Target, the copper chaperone CopZ from Clostridia: MEKKLLIEGMSCNHCVNHVRTALTEDIKGVEVREVSLDGKYAIVNMDDSVKEEELKALIEDLGFQLIAIQ

Starting antibody Fv: VH: QVQLQQSGPGLVKPSQTLSLTCGISGDSISSSFTFWNWLRQSPSRGLEWLGRTAQGIFPRNDYAVSMKSRITINPDTSRNQFSLQLNSVTPEDTAVYYCARFQRYGSSGHPDGLDVWGRGTLVTVSS VL: QSVLTQPPSASGTPGQRVTISCSGSSSNTDLDSINWYQQVPGKPPKLLIYYDDDRPSGVSDRFSGSKSGTSASLAISGLQSEDEADYYCEARDLSLRVTVFGGGTKLTVL

Predicted starting complex, target first:
């Protein structure tokens, strides 16, 4: 299932890479389609088993804010 | 300052298990976005990544595809150390073994790479 | 399988510029982000370059990295005798959660 993660705090291309890498490696069942610095979002495909609280914990541990999941 | 101290025997007989330990000082094995790696190096194979453990908010181990059947990396959070076990060794496993830290966390000035290394342990597999 | 290929050796004279290549095989290799390591004999490797072209604090600006397509390069300008070392490229395959190193390049300063 495709989801759009709205993320505040990404200020550079290294931040984009950290988000992509963490979503890909640290959570099972998440596939990253796109991370946009200017758009302040990530587009992912998620299995039904993925918990939104895990996504929030991951993004906030990187030092960013997960504003919404669409 | 982060330092990694390696220990373990330098001689192992064929078919036995190679066991090494890496102690961590100046950092925690449970640090977020930090991965604790084992690597080895030999003249014939060069530098070879064996596997890693992460003990942060998403604990897990990852292993090289070629090593999965023989390798175990054991974190010990209470002793702030992690160990390598490699089963059923042959002379081709003779190498200098390294532990190293990878840290992805570094939004300002910290590199994303294997930035702290142990001194290396030569392990010879021979009868 | 994922493979990173480096020339086994390279050479240059003091003051010159030398480049060391790192390329994926015909297999799909994740070269989107390449790290480089220097290893002086008798010591563990040292991180020189990360994310293709960034230098850690304390690494001379004589070292630079670049990437084009499936190929990456480490360049050393103003070659010095202490640059004589082995150089390794490294990449992550994120889907397999593995790290892959190139075979290494022995740099000789003539």
């Amino acid at each position: 299932m495709e989801k759009k993660l709205l993320i505040e705090g990404m200020s550079c291309n290294h931040c984009v890479n950290h988000v992509r890498t963490a979503l890909t490696e640290d959570i099972k069942g998440v596939e990253v389609r796109e991370v946009s610095l200017d758009g302040k979002y990530a587009i992912v495909n998620m299995d039904d088993s993925v918990k939104e609280e895990e996504l929030k914990a991951l993004i906030e541990d990187l030092g960013f804010q997960l504003i919404a999941i669409q | 300052q982060v330092q990694l101290q390696q220990s373990g025997p330098g001689l192992v007989k064929p078919s036995q298990t190679l066991s090494l330990t890496c102690g961590i000082s100046g950092d925690s094995i449970s640090s977020s976005f930090t991965f604790w790696n084992w690597l080895r190096q030999s003249p014939s194979r060069g530098l070879e990544w064996l596997g890693r453990t992460a003990q942060g908010i998403f604990p897990r181990n990852d292993y090289a595809v070629s090593m999965k059947s023989r390798i175990t990396i054991n974190p010990d959070t209470s002793r702030n150390q992690f160990s390598l076990q490699l089963n059923s060794v042959t002379p081709e496993d003779t190498a200098v073994y390294y532990c190293a830290r990878f840290q992805r966390y570094g939004s300002s000035g910290h590199p994303d790479g294997l930035d702290v290394w142990g001194r290396g342990t030569l392990v010879t597999v021979s009868s | 399988q994922s493979v990173l290929t480096q020339p086994p050796s390279a050479s240059g004279t003091p003051g010159q510029r030398v480049t060391i290549s790192c390329s994926g095989s015909s297999s799909n290799t994740d070269l989107d982000s390449i790290n480089w390591y220097q290893q002086v004999p008798g010591k563990p490797p040292k991180l020189l370059i990360y994310y293709d072209d960034d230098r850690p604090s304390g690494v001379s600006d004589r070292f630079s990295g670049s990437k084009s397509g499936t190929s990456a390069s480490l360049a050393i300008s103003g070659l010095q005798s202490e640059d004589e070392a082995d150089y390794y490229c490294e990449a992550r395959d994120l889907s397999l959660r593995v790290t892959v190193f190139g075979g290494g390049t022995k740099l000789t300063v003539l």

The site on CopZ is mostly helical. One stretch presents H14, N17, H18, T21 and the acidic pair E25 and D26, followed by I27 in a loop. Another contributes E54, A57, L58, D61 and L62. Antibody residues carry a VH or VL label and are numbered sequentially along each chain, while unlabelled residues belong to CopZ.

All structures and outcomes here are computed predictions, not measurements. Each mutant is compared with the baseline, the best design up to that point.

## VH position 104

The first change is R to P at VH position 104, in CDR-H3. The arginine forms salt bridges with E25 and D26, rests against H18 and T21, and hydrogen bonds to H18 through its backbone.

Computed binding goes down sharply, and the mutant has no reliable pose. Proline lacks both the charge and the backbone NH, and it may also distort the loop.

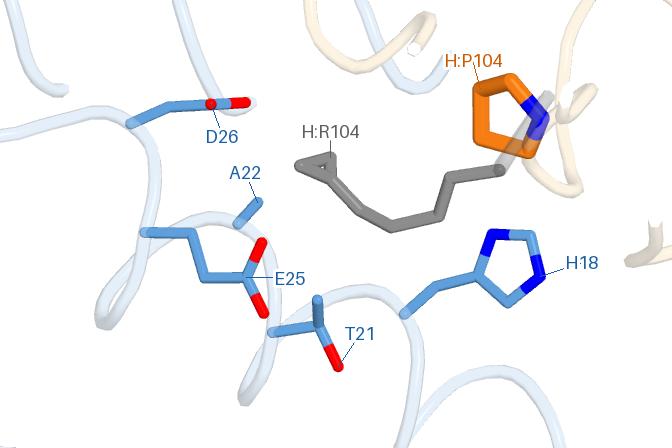
R to P at VH position 104 near H18, T21, E25 and D26, with the old side chain gray, the new one orange and target residues blue. Here and below, any dashes link polar atoms that lie close in one sampled model; only those that persist from model to model count as bonds in the text.

## VH position 106

G to V at VH position 106 adds a branched side chain where glycine only grazes H18.

Predicted affinity decreases. With no dependable pose to inspect, one can only suggest that the loop needs glycine's small size or backbone freedom.

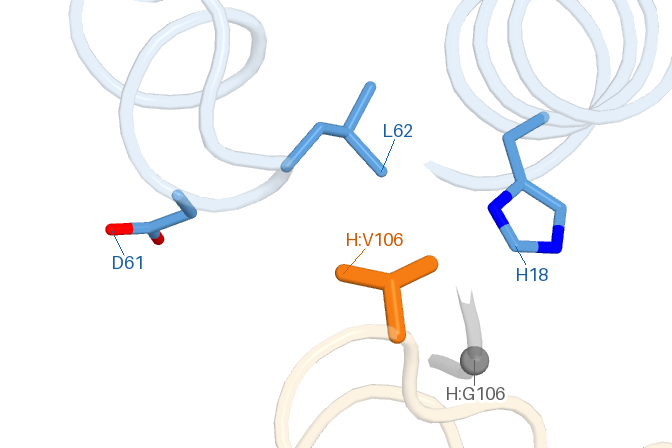
G to V at VH position 106, with H18, D61 and L62.

## VL position 92

In CDR-L3, R to K at VL position 92 alters a salt-bridge partner of E25.

The predicted effect is negative, and the complex is left uncertain. Lysine keeps the charge, so the difference may lie in arginine's reach and its broad hydrogen-bonding tip.

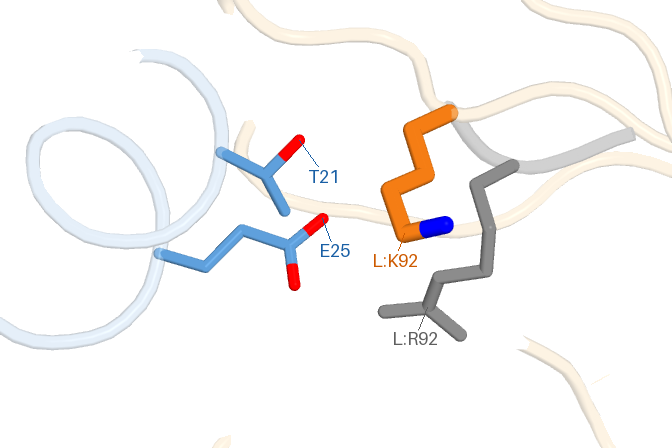
R to K at VL position 92, with T21 and E25.

## VH position 58

This mutant has F to Y at VH position 58, where the CDR-H2 ring lies against I27 and L58.

It is a poorer predicted binder, with no trustworthy pose. A hydroxyl is plausibly costly to bury against these hydrophobic side chains.

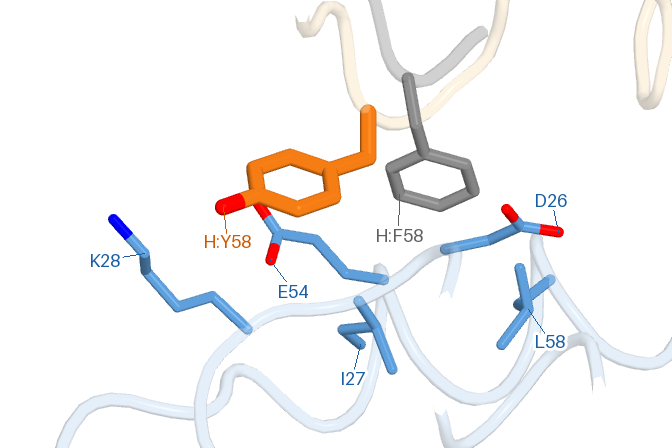
F to Y at VH position 58, with D26, I27, E54 and L58.

## VH position 33

F to Y at VH position 33 modifies a CDR-H1 ring that contacts L58, D61 and L62.

Computed binding is about unchanged. Tyrosine stays against D61 and L62 and hydrogen bonds to the D61 backbone, but no longer packs against L58. Gain and loss may cancel, and VH F33 stays.

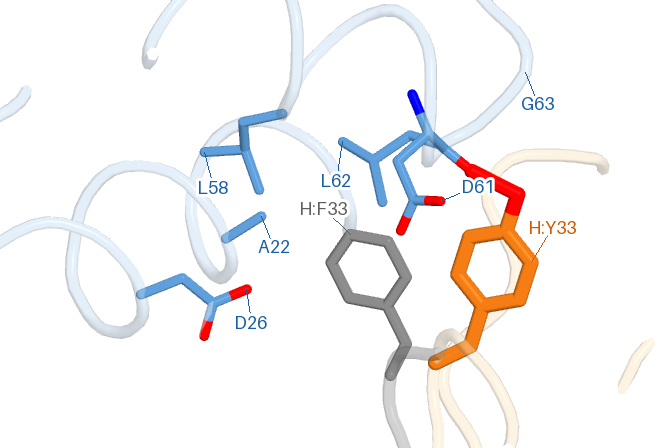
F to Y at VH position 33, with D26, L58, D61 and L62.

## VH positions 57 and 107, VL position 54

Three changes come together: I to G at VH position 57, S to G at VH position 107, and D to A at VL position 54. The isoleucine leans on D61, the serine has no consistent contact, and the aspartate hydrogen bonds to H14.

Predicted affinity decreases, and no clear pose emerges. Lost packing, a lost hydrogen bond or looser loops could each contribute.

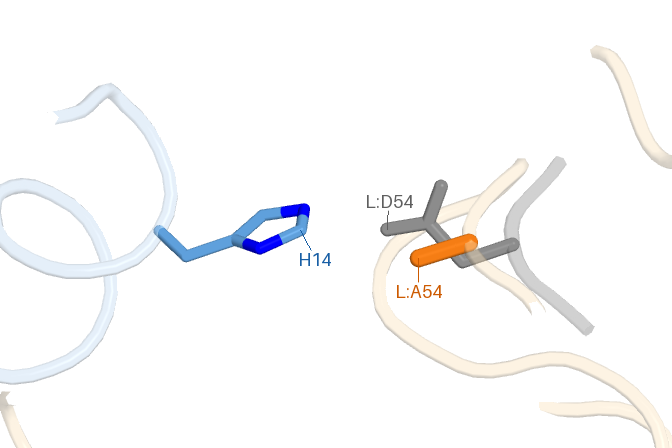
D to A at VL position 54, with H14.

## VH position 33 again

F to H at VH position 33 puts a smaller, polar ring in place of the one touching L58, D61 and L62.

Computed binding goes up, and this becomes the baseline. Histidine contacts D61 and L62 and bonds to the D61 backbone, as tyrosine does, but adds a hydrogen bond to the D61 side chain. That extra bond likely explains the gain, which comes although VL R92 loses its salt bridge to E25.

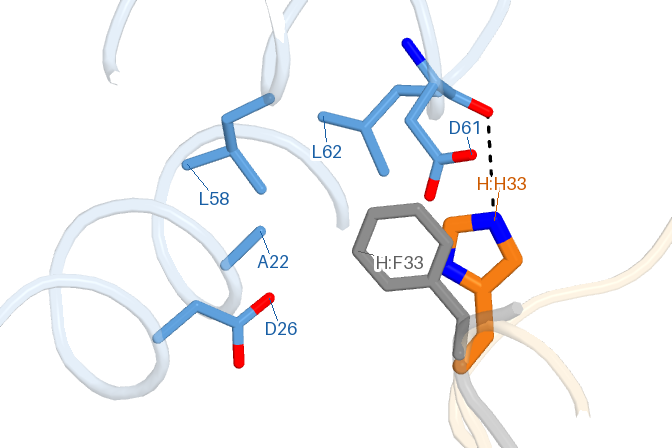
F to H at VH position 33, with D26, L58, D61 and L62.

## VH position 57

I to L at VH position 57 moves the branch point of a side chain resting on D61.

The predicted effect is neutral. Leucine touches both A57 and D61, but the two similar hydrophobes appear interchangeable, so the baseline holds.

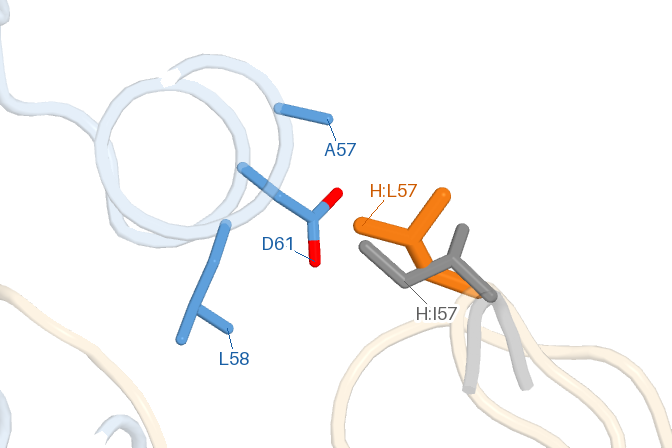
I to L at VH position 57, with A57, L58 and D61.

## VH position 60

Next is R to H at VH position 60. This arginine bridges to D26 in the starting design, but in the current baseline it merely brushes E25.

Predicted affinity increases, and the change is kept. Histidine settles against D26 and the VL R92 salt bridge to E25 returns, while VL L94 leaves T24. A compact ring may fit better than a long, underused arginine beside an acidic pair already served by other arginines.

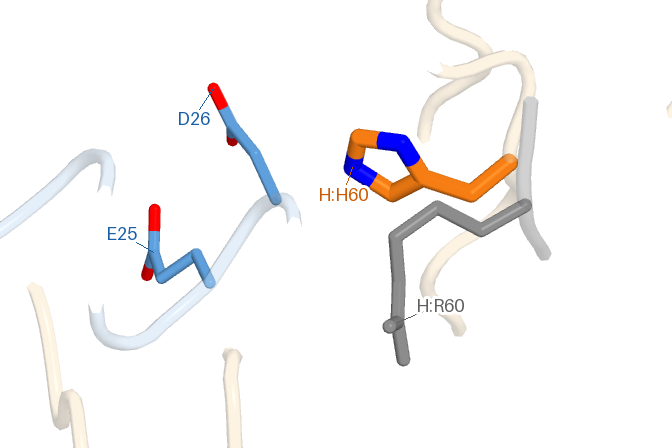
R to H at VH position 60, with E25 and D26.

## VH positions 35 and 58, VL position 94

This mutant combines F to I at VH position 35, F to Y at VH position 58, and L to D at VL position 94. VH F35 skims D26, VH F58 now contacts D26, I27, E54 and L58, and VL L94 lies on T21 and E25.

It is a far poorer predicted binder. VH I35 scarcely reaches E25, VH Y58 retains only D26, and VL D94 shifts to T24. VH D112 also loses its hydrogen bond to H18. The tyrosine is unfavorable alone, and an aspartate near E25 could be repelled, but the blame cannot be divided.

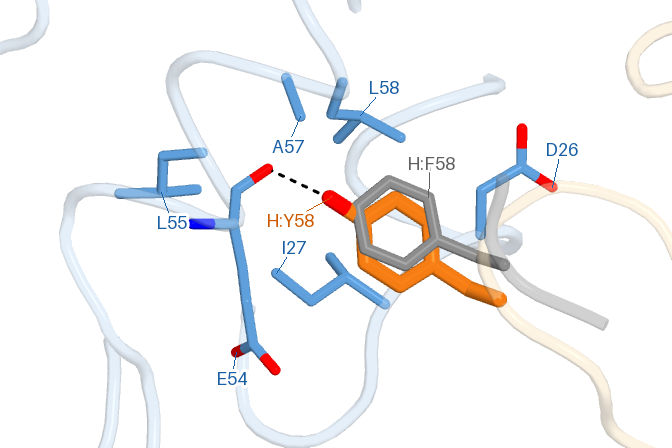
F to Y at VH position 58, with D26, I27, E54 and L58.

## VH position 104 again

R to S at VH position 104 shortens the side chain that spans H18, T21 and A22 and pairs with E25 and D26.

Computed binding goes down steeply. Serine makes only faint contact with H18 and T21, and new hydrogen bonds from VH H33 and VH H60 do not compensate. Since serine and proline both fare badly, the arginine side chain itself probably matters.

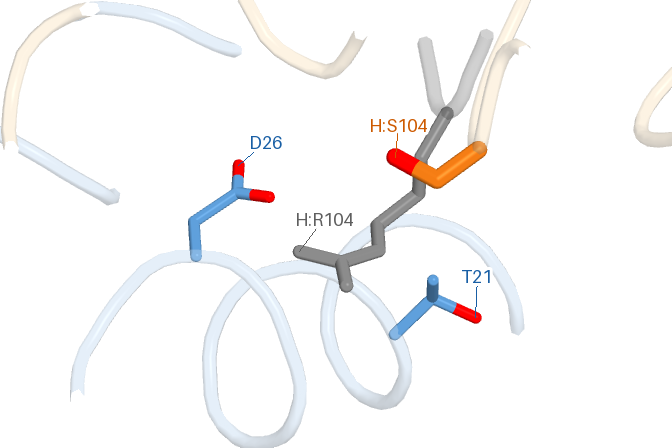
R to S at VH position 104, with T21 and D26 and the old binder laid onto the new pose.

## VL position 54

D to E at VL position 54 lengthens the acid that hydrogen bonds to H14.

Predicted affinity holds about steady. Glutamate keeps the bond and adds some packing against H14, suggesting that either length serves. The aspartate stays.

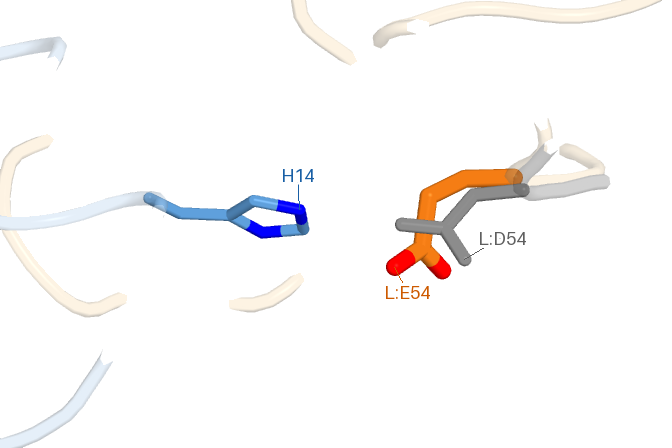
D to E at VL position 54, with H14.

## VH position 52

R to N at VH position 52 replaces another salt-bridge partner of E25.

The predicted effect is strongly negative. Asparagine makes no lasting target contact, VH D62 ends up close to the like-charged E25, and VH Y105 and VH G106 lose backbone hydrogen bonds to H18. The arginine probably both anchors E25 and offsets the antibody's own nearby negative charge.

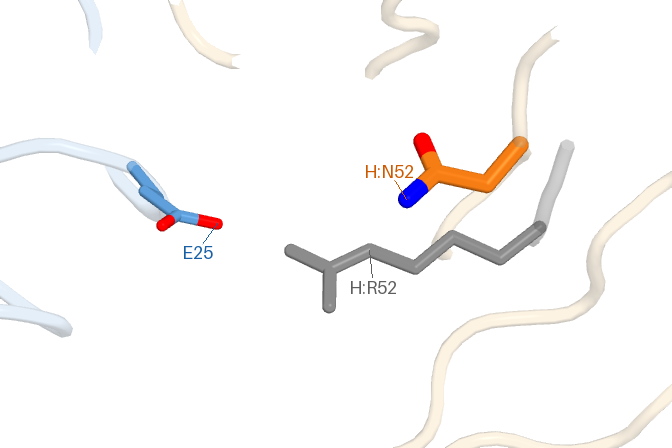
R to N at VH position 52, with E25.

## VH position 112

D to E at VH position 112 extends a CDR-H3 acid that touches and hydrogen bonds to H18.

Computed binding barely moves, so the baseline stands. Glutamate preserves both contacts, although the hydrogen bonds from VH G106 to H18 and VL D54 to H14 disappear. H18 seems to accept either acid.

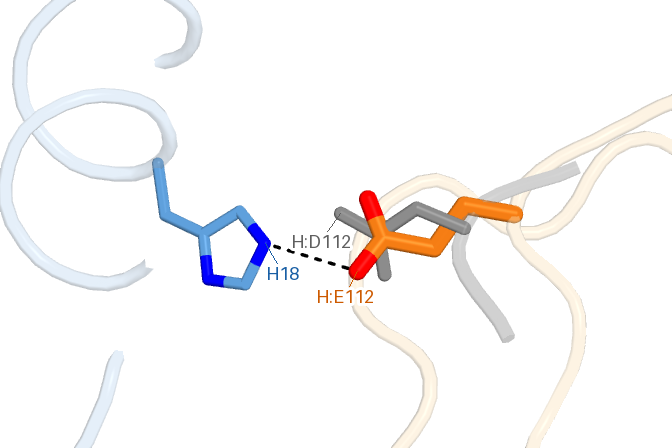
D to E at VH position 112, with H18.

## VH positions 57 and 112, VL position 33

Here I to L at VH position 57 joins D to E at VH position 112 and S to P at VL position 33. The isoleucine contacts A57 and D61, the aspartate bonds to H18, and the serine just grazes N17.

The mutant is a better predicted binder, and all three changes are kept. Leucine holds the same partners, glutamate keeps the H18 bond, and proline has no regular target contact. A few contacts vanish, including the bond from VH S32 to D61, so the contacts do not explain the gain. Proline might stiffen CDR-L1, but it is never tested alone, and the two individually neutral VH changes could act together.

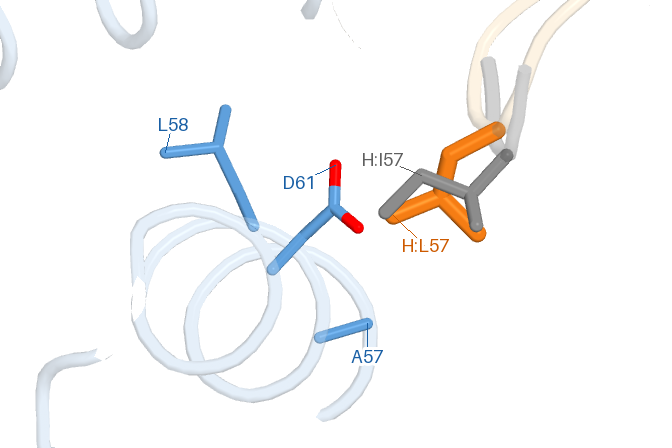
I to L at VH position 57, with A57, L58 and D61.

## What CopZ wants from a binder

That last mutant is the best overall, a far better predicted binder than the start, with a confidently modelled interface. It carries VH H33, L57, H60 and E112, plus VL P33.

Final design: VH: QVQLQQSGPGLVKPSQTLSLTCGISGDSISSSHTFWNWLRQSPSRGLEWLGRTAQGLFPHNDYAVSMKSRITINPDTSRNQFSLQLNSVTPEDTAVYYCARFQRYGSSGHPEGLDVWGRGTLVTVSS VL: QSVLTQPPSASGTPGQRVTISCSGSSSNTDLDPINWYQQVPGKPPKLLIYYDDDRPSGVSDRFSGSKSGTSASLAISGLQSEDEADYYCEARDLSLRVTVFGGGTKLTVL

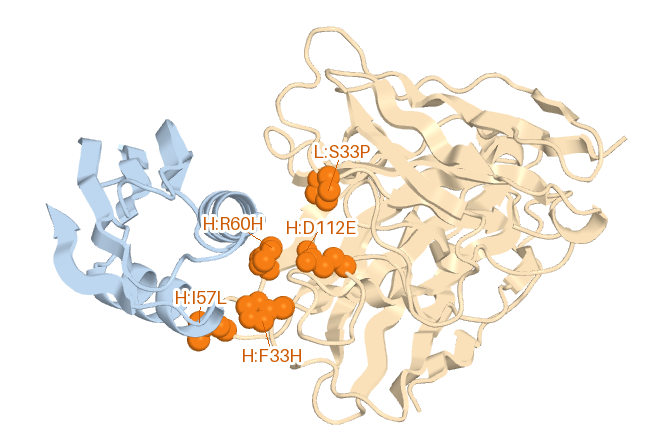
The final complex, with CopZ pale blue, the antibody pale orange and side chains that differ from the start as orange spheres.

Above all, the predictions favor arginines at VH positions 52 and 104, facing the acidic E25 and D26. They also prefer arginine to lysine at VL position 92, although its salt bridge comes and goes. More positive charge is not always better, since histidine is favored at VH position 60.

On the other stretch, the predictions favor phenylalanine at VH position 58 against I27 and L58, and histidine at VH position 33 to hydrogen bond with D61. Leucine or isoleucine suits VH position 57, and either acid serves at VH position 112 and VL position 54, near H18 and H14.

The changes to avoid, by these predictions, are removing the anchoring arginines, adding a hydroxyl at VH position 58 and putting valine in place of VH G106. An extra acid near E25 is also suspect, though it is tested only in combination.